# Redesigning a nanobody against an Ignavibacteria nucleotidyltransferase family protein

Target, a nucleotidyltransferase family protein from an Ignavibacteria bacterium: MTEELDTLRRVVGKLEEGGFNYMLTGSMAMGFYSIPRMTRHSDIVIVLSDKDIGKFVRLFEEDFFVDEYMVRESWNSKLMFNIFDKKSLFKIDFIIMQNENYEVLKFERKRRFTFEGFEINVISIEDLIVSKLFWARNSESQSS

Starting nanobody, numbered sequentially along its chain: EVQLVESGGGLVQAGGSLRLSCVASGIITEHHLMAWYRQPPGNERDWVATINRDKLTYADSVKGRFTVSRDNAKNTLYLQMNSLEPEDTATYYCWDARTEIWGQGTLVTVSS

Computed backbone of the complex, before any changes:
């Protein structure tokens, strides 16, 4: 098991222990659909309420760099925040799920994978492709 | 451009003290997460201490002996190491979470 997958396994374990609703997205998710990627981070969409921020921080703070101030600021501004595995420094970017129809549908379509002895929720291949197309289109039309 | 430069390492006898410095160039802002790591010879890099605003945290192996601090006016992170043991022998690195950069390291050797 690679260092990145071990970090991801431990993150997923903590999220499930704490009862958080989440799904893996981005380049790491492409690897679960047999598209090999080299990446220095994982992207996870998380459902996170204000009252659960303290619980989230306590679940991660022993093994991960997590800044409660930054989590609260990112929650207030509807942005993303990150944490770092203290051991590997592999980065996890948490994207706070917005309550929009398509975002909810993506969560409803998430797929459950069993991989190297752990289970993980992953964005569907259809929604992953759509998100990659929007990302590529925005980059080409705006600055590239 | 941000760079981190560690200094203050050297040879010290067991029971001794050293203070390490990590000077940041460029725009390192005053109240973000920075950490000290160490890599013992032939081993993986281990977390030592973290400073985040007013919160200081330490690995169990150094708690009570090491103190992390920051001088915002000098853009410098410090690690005060007391009661040094041979097991503290390592190359010490500072790391900045916002920029995700490492310093080049400073070697600390603790002899018995």
């Amino acid at each position: 098991m690679t260092e990145e997958l071990d970090t991801l396994r431990r993150v997923v374990g903590k999220l499930e222990e704490g009862g958080f609703n989440y799904m893996l997205t981005g380049s790491m998710a492409m690897g679960f659909y047999s598209i090999p990627r080299m990446t220095r981070h994982s992207d996870i969409v998380i459902v996170l309420s204000d009252k659960d921020i303290g619980k989230f921080v306590r679940l991660f703070e022993e093994d991960f760099f997590v800044d409660e101030y930054m989590v609260r600021e990112s929650w207030n501004s509807k942005l993303m925040f990150n944490i770092f595995d203290k051991k590997s420094l592999f980065k996890i970017d948490f994207i706070i799920m917005q309550n929009e129809n398509y975002e909810v549908l993506k969560f409803e379509r998430k797929r459950r994978f069993t991989f190297e002895g752990f289970e993980i929720n992953v964005i569907s291949i259809e929604d992953l492709i759509v998100s990659k197309l929007f990302w590529a289109r925005n980059s080409e039309s705006q600055s590239s | 451009e941000v760079q981190l430069v560690e200094s203050g390492g050297g040879l010290v006898q067991a029971g001794g003290s050293l203070r390490l410095s990590c000077v940041a160039s460029g725009i390192i802002t005053e109240h973000h997460l920075m950490a000290w790591y160490r890599q013992p010879p032939g081993n993986e890099r281990d977390w030592v201490a973290t400073i985040n605003r007013d919160k200081l945290t330490y690995a169990d192996s150094v708690k009570g002996r090491f103190t992390v601090s920051r001088d915002n006016a000098k853009n410098t992170l410090y690690l005060q190491m007391n009661s040094l043991e041979p097991e503290d022998t390592a190359t010490y690195y500072c790391w900045d979470a916002r920029t995700e950069i490492w310093g080049q390291g400073t070697l600390v050797t603790v002899s018995s």

All structures and binding effects described here are computed predictions, not experimental measurements.

## 1. R53→Q/E100→M

The nanobody's R53, in CDR2, grazes target Y69, while E100, in CDR3, lies against target F84 and forms a salt bridge with target K91. Due to these substitutions, the predicted interaction is severely undermined. No reliable pose emerges. Methionine cannot pair with lysine, which may contribute, but the two effects are inseparable.

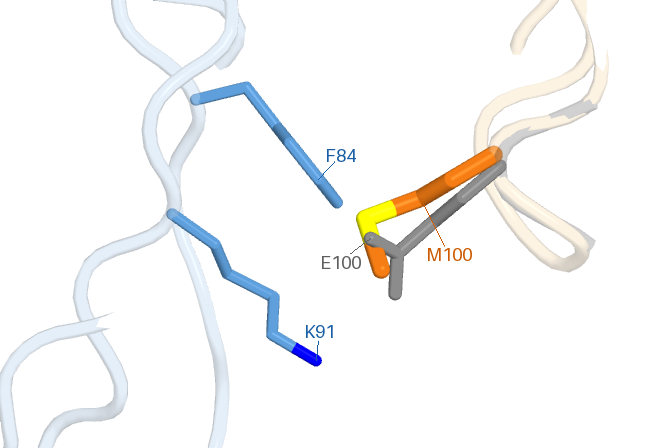
E100→M overlaid on the earlier pose near target F84 and K91, with the old side chain gray, the new one orange and target residues blue. The close-ups each come from a single predicted structure, whose polar contacts are dashed; the text goes by what most predictions agree on, which may be fewer bonds.

## 2. L33→A/A97→I

L33 in CDR1 rests against target F65, and A97 in CDR3 just reaches target F84. The computed verdict is reduced binding, with the pose left uncertain. Alanine probably covers less of the F65 ring than leucine does, though isoleucine's share is unknown.

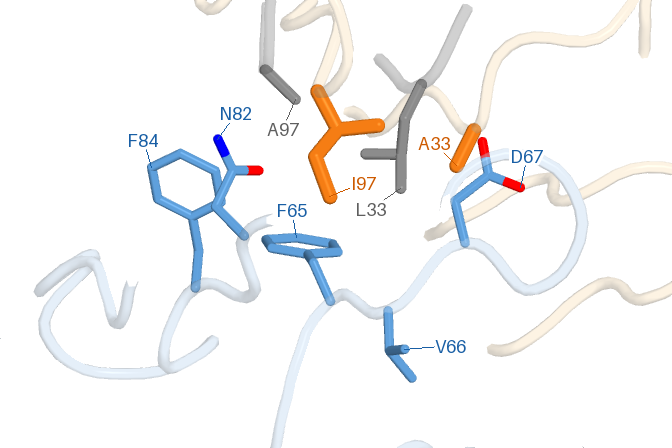
A97→I and L33→A with target F65, V66, D67, N82 and F84.

## 3. T50→V/A97→T

T50 in CDR2 also contacts target F65, and A97 sits at the edge of target F84. This variant is predicted to be a worse binder than the working design. Its placement is unresolved. Valine keeps threonine's shape without the hydroxyl, so polarity at 50 may matter.

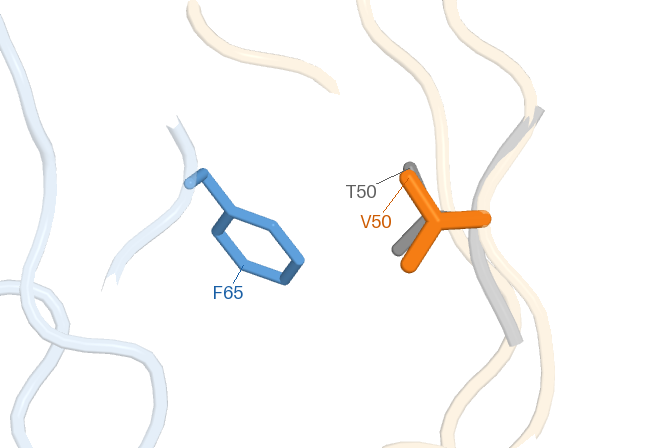
T50→V beside target F65.

## 4. N52→S/E100→D

N52 in CDR2 hydrogen-bonds to target D67, and E100 pairs with target K91. With these substitutions, the nanobody likely ranks far below the working design. There is no dependable pose, but both replacements are shorter and may fall short of their partners.

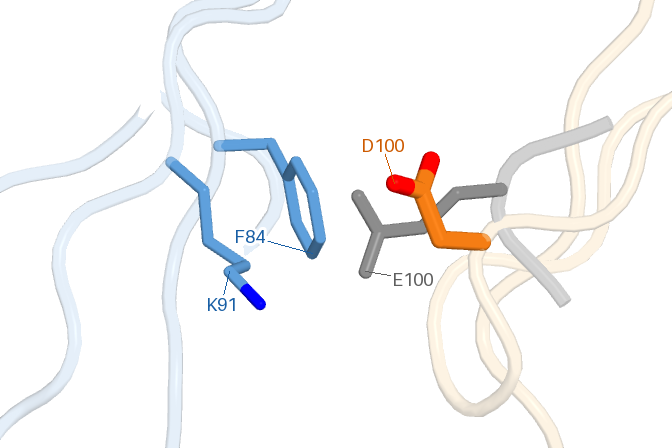
E100→D with target F84 and K91.

## 5. W95→Y/A97→R

W95 in CDR3 spans target F65, F84 and L89, with A97 marginally contacting F84. The pair is classed as strongly affinity-reducing in the prediction. The complex is poorly defined; plausibly, a long, charged arginine is awkward beside this hydrophobic patch.

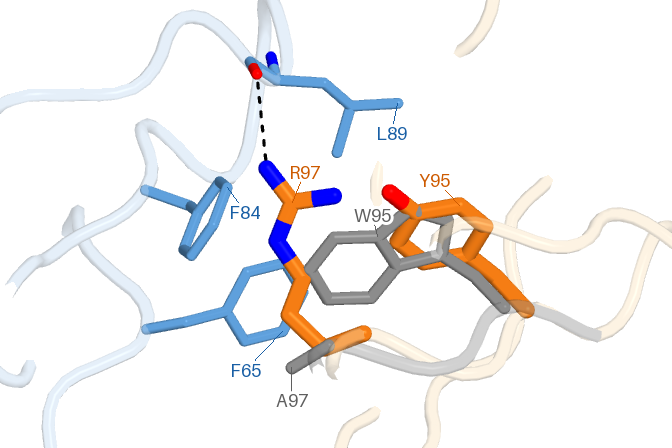
W95→Y and A97→R with target F65, F84 and L89.

## 6. T50→V/N52→T

These CDR2 residues supply a contact with target F65 and a hydrogen bond to target D67, respectively. For this variant, binding probably deteriorates. No clear pose forms. Both designs containing V50 have now lost ground, although neither tests it alone.

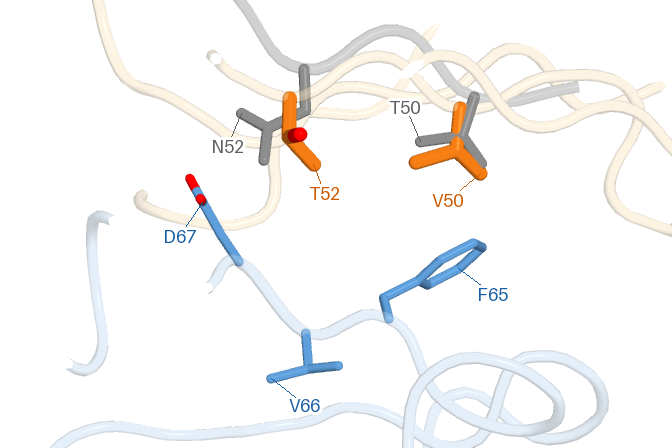
N52→T and T50→V with target F65, V66 and D67.

## 7. T50→L/W95→L

T50 and W95 both meet target F65, and the tryptophan extends to target F84 and L89. With leucine at both positions, the modelled interaction is greatly weakened. The nanobody cannot be placed with confidence, suggesting that hydrophobicity alone is not enough around F65.

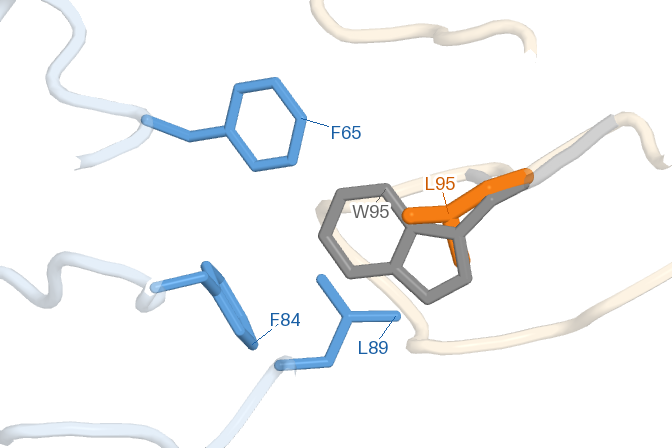
W95→L overlaid on the earlier pose, with target F65, F84 and L89.

## 8. T50→I/R53→G

T50 abuts target F65, while R53 brushes target Y69. The predicted verdict is poorer binding, again without a trustworthy pose. Every aliphatic replacement at 50 has accompanied a loss, though here glycine could also loosen CDR2.

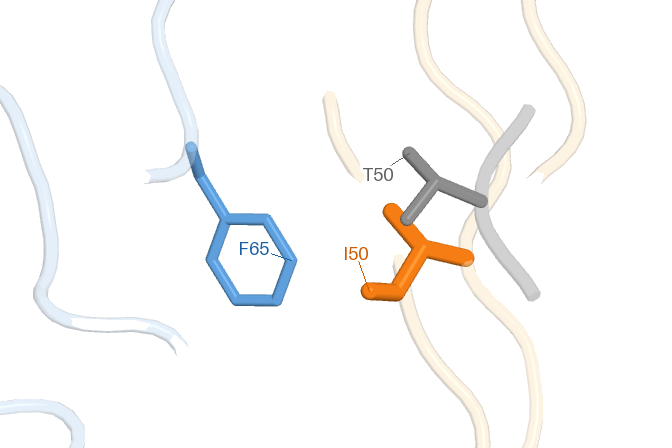
T50→I beside target F65.

## 9. L33→V/A35→S

L33 and A35 both present nonpolar surface to target F65. This variant is expected to bind much worse than the working design. Its pose is indeterminate, but a shorter side chain at 33 and a hydroxyl at 35 could each degrade the ring's hydrophobic seat.

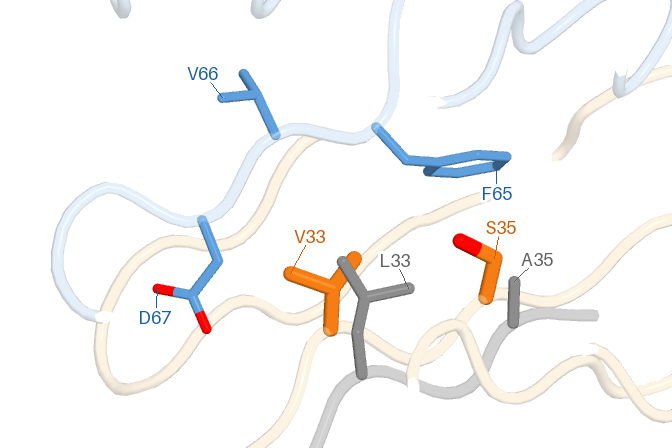
L33→V and A35→S with target F65, V66 and D67.

## 10. N52→Q/R53→L

N52 donates a hydrogen bond to target D67, and R53 skims target Y69. With this pair, the nanobody likely falls below the working design. No convincing pose appears. The longer amide may be misplaced, and leucine removes a positive charge near acidic D67.

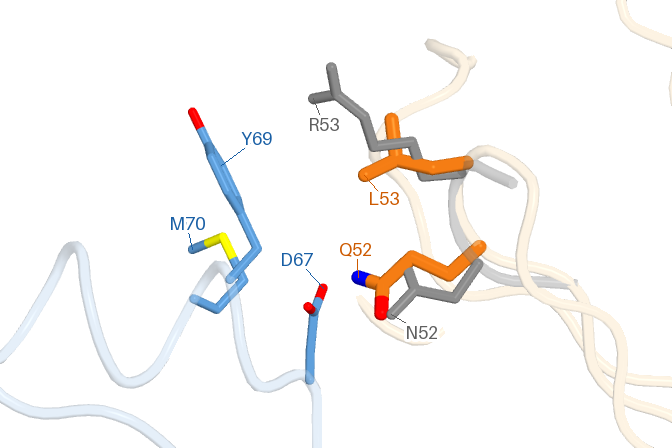
N52→Q and R53→L overlaid on the earlier pose, with target D67, Y69 and M70.

## 11. E30→G/T50→D

E30 in CDR1 has no consistent contact with the target, whereas T50 lies against target F65. The prediction classes this pair as strongly affinity-enhancing, and it becomes the working design.

G30 stays out of contact and D50 still meets F65, so the contacts do not explain the gain. Aspartate might benefit from nearby target K86, or glycine might relax CDR1.

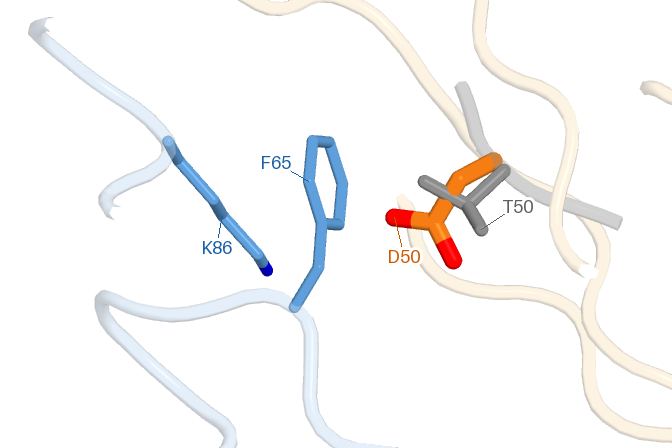
T50→D with target F65 and K86.

## 12. T57→F/W95→V

T57 in CDR2 only grazes target K86, while W95 covers target F65, F84 and L89. For this variant, binding probably improves, and both substitutions are carried forward.

The pose shifts. F57 lies against target E61 and E62 in a helix, and V95 makes no lasting contact. D50 gains a salt bridge to target K86, N52 hydrogen-bonds to the backbone of target V66, and A97 reaches F65. Framework W47 loses F65, and E100 loses its salt bridge to target K91. Removing the bulky indole may allow this reseating, or F57 may drive it.

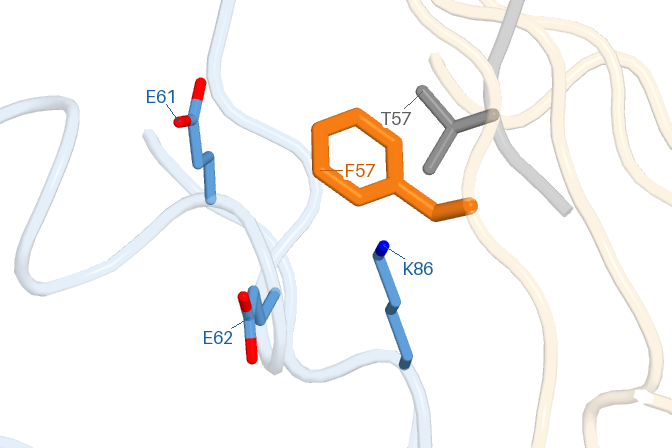
T57→F with target E61, E62 and K86.

## 13. A97→V/R98→F

A97 now contacts target F65, and its CDR3 neighbor R98 barely reaches target M70. Due to these substitutions, the predicted interaction is reinforced, making this the working design.

V97 touches both F65 and F84 of the target. F98 nestles among target F65, V66, D67, M70, N82 and F84, and W47 regains F65. An aromatic ring probably suits this largely nonpolar surface better than arginine. Valine may contribute too, although larger residues at 97 fared poorly in earlier backgrounds with other partners.

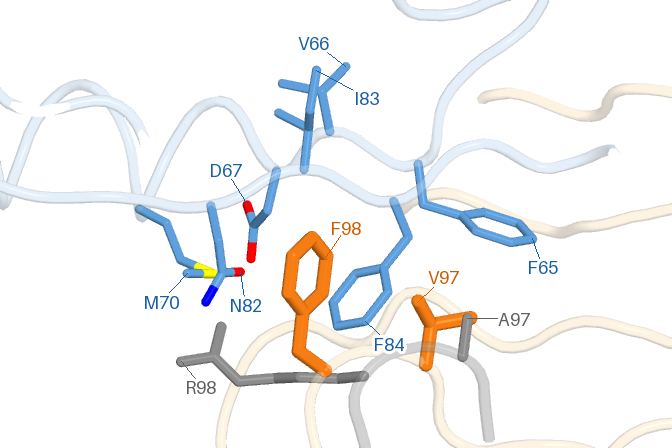
R98→F and A97→V with target F65, V66, D67, M70, N82, I83 and F84.

## 14. D50→E/E100→L

D50 contacts target F65 and pairs with target K86, while E100 rests against target F84. The computed verdict is reduced binding.

Both replacements keep those contacts, salt bridge included, yet F98 loses target F65 and V66. The longer acid may nudge the interface apart, or leucine may reposition CDR3.

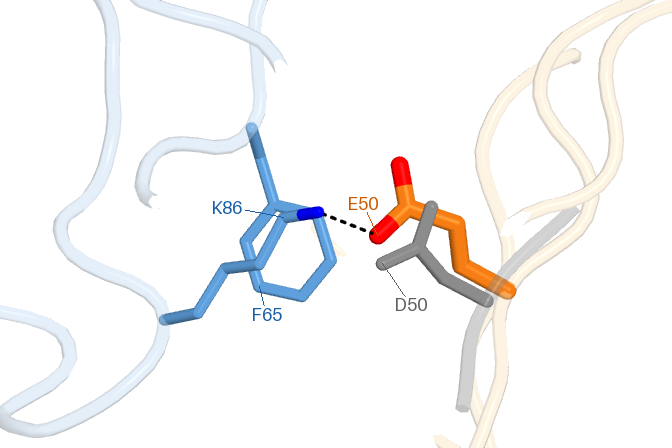
D50→E with target F65 and K86.

## 15. D50→T/F98→E

D50 sits by target F65 and K86, and F98 covers the patch from target F65 across to F84. This variant is predicted to be a far worse binder than the working design. No credible pose remains. Threonine cannot form the salt bridge, and glutamate would put a charge amid hydrophobic residues and beside target D67; either could be costly.

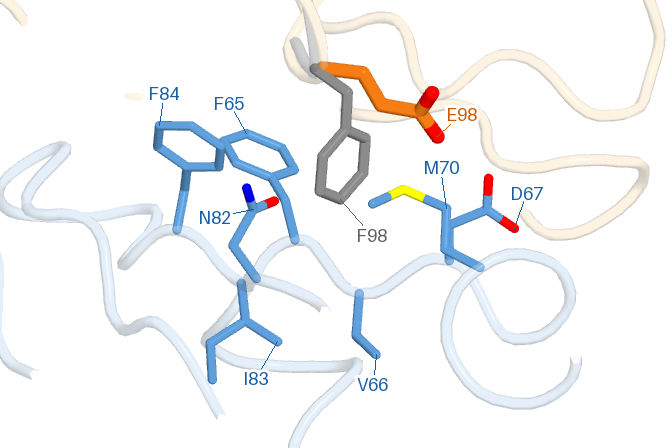
F98→E overlaid on the earlier pose, with target F65, V66, D67, M70, N82, I83 and F84.

## 16. L33→N/K55→H

L33 leans on target F65, and K55 in CDR2 lies along target E61, forming a salt bridge. With these substitutions, the nanobody likely ranks below the working design.

N33 only brushes target F65, V66 and D67, H55 scarcely reaches E61, and W47 loses F65. The cost probably reflects poorer nonpolar cover, a shorter and mostly neutral residue at 55, or both.

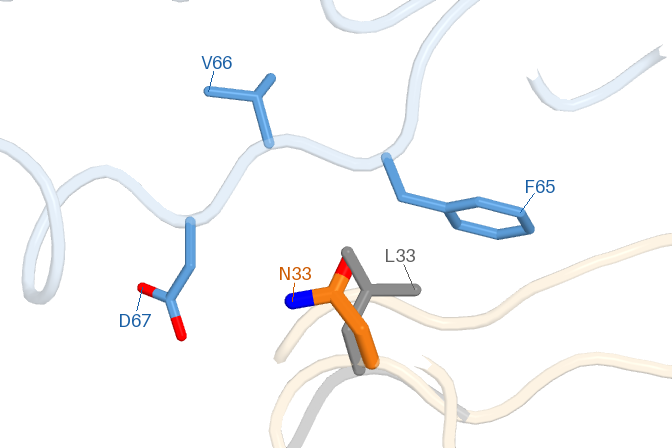
L33→N with target F65, V66 and D67.

## 17. R53→P/F57→L

In the working design, R53 forms a salt bridge with target D67 and lies against target Y69, while F57 spans target E61 and E62. The computed effect is strongly affinity-reducing.

P53 has no persistent target contact, L57 keeps only E61, and F98 loses target V66. Proline removes the charge and may distort CDR2, while leucine seems too small to cover both glutamates.

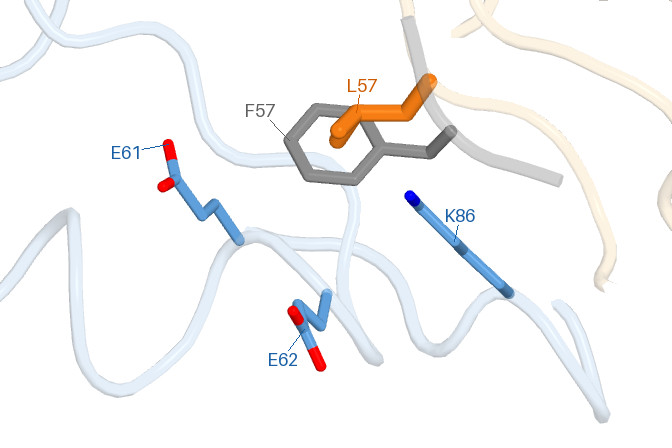
F57→L with target E61, E62 and K86.

## 18. A35→P/D50→S

A35 and D50 both border target F65, with D50 also paired to target K86. For this variant, binding probably deteriorates sharply.

P35 still meets F65, but S50 only grazes F65 and K86, and F98 loses target F65 and V66. The missing salt bridge is a plausible cause, as is proline straining the nanobody's backbone.

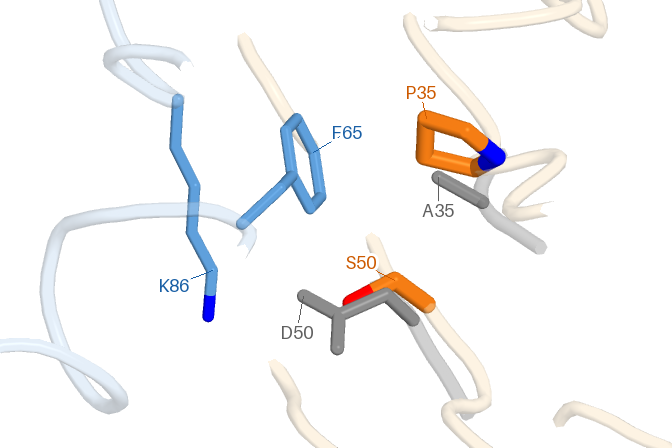
D50→S and A35→P with target F65 and K86.

## The resulting design and what the target wants

Design 13 is the best overall, carrying E30→G/T50→D/T57→F/W95→V/A97→V/R98→F. It is predicted to bind far better than the starting nanobody, with a confidently modelled interface.

Final sequence: EVQLVESGGGLVQAGGSLRLSCVASGIITGHHLMAWYRQPPGNERDWVADINRDKLFYADSVKGRFTVSRDNAKNTLYLQMNSLEPEDTATYYCVDVFTEIWGQGTLVTVSS

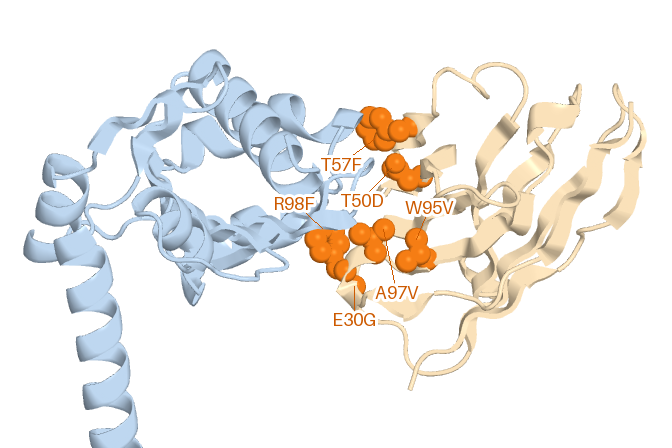
The final complex, with the target pale blue, the nanobody pale orange and side chains that differ from the start as orange spheres.

The predictions favor enclosing the target's loop residue F65, here with nanobody L33, A35, Y37, W47, D50, V97 and F98. They favor leucine at 33, alanine at 35, a compact hydrophobe at 97 and an aromatic at 98, the last two also reaching target F84. Framework Y37 and W102 cover target L89, so W95 is dispensable in this pose.

Around that core, the favored nanobody offers a short acid at 50 for target K86, positive charges at 53 and 55 for target D67 and E61, and a broad ring at 57 over target E61 and E62. N52 and Y37 hydrogen-bond to the target backbone at V66 and K86, respectively. Nanobody E44 lies near the like-charged target E3, an untested liability.

The predictions discourage aliphatic residues at 50, smaller or polar ones at 33, charge at 97 or 98, and proline at 35 or 53. Because every substitution came paired with another, these single-position preferences remain inferences.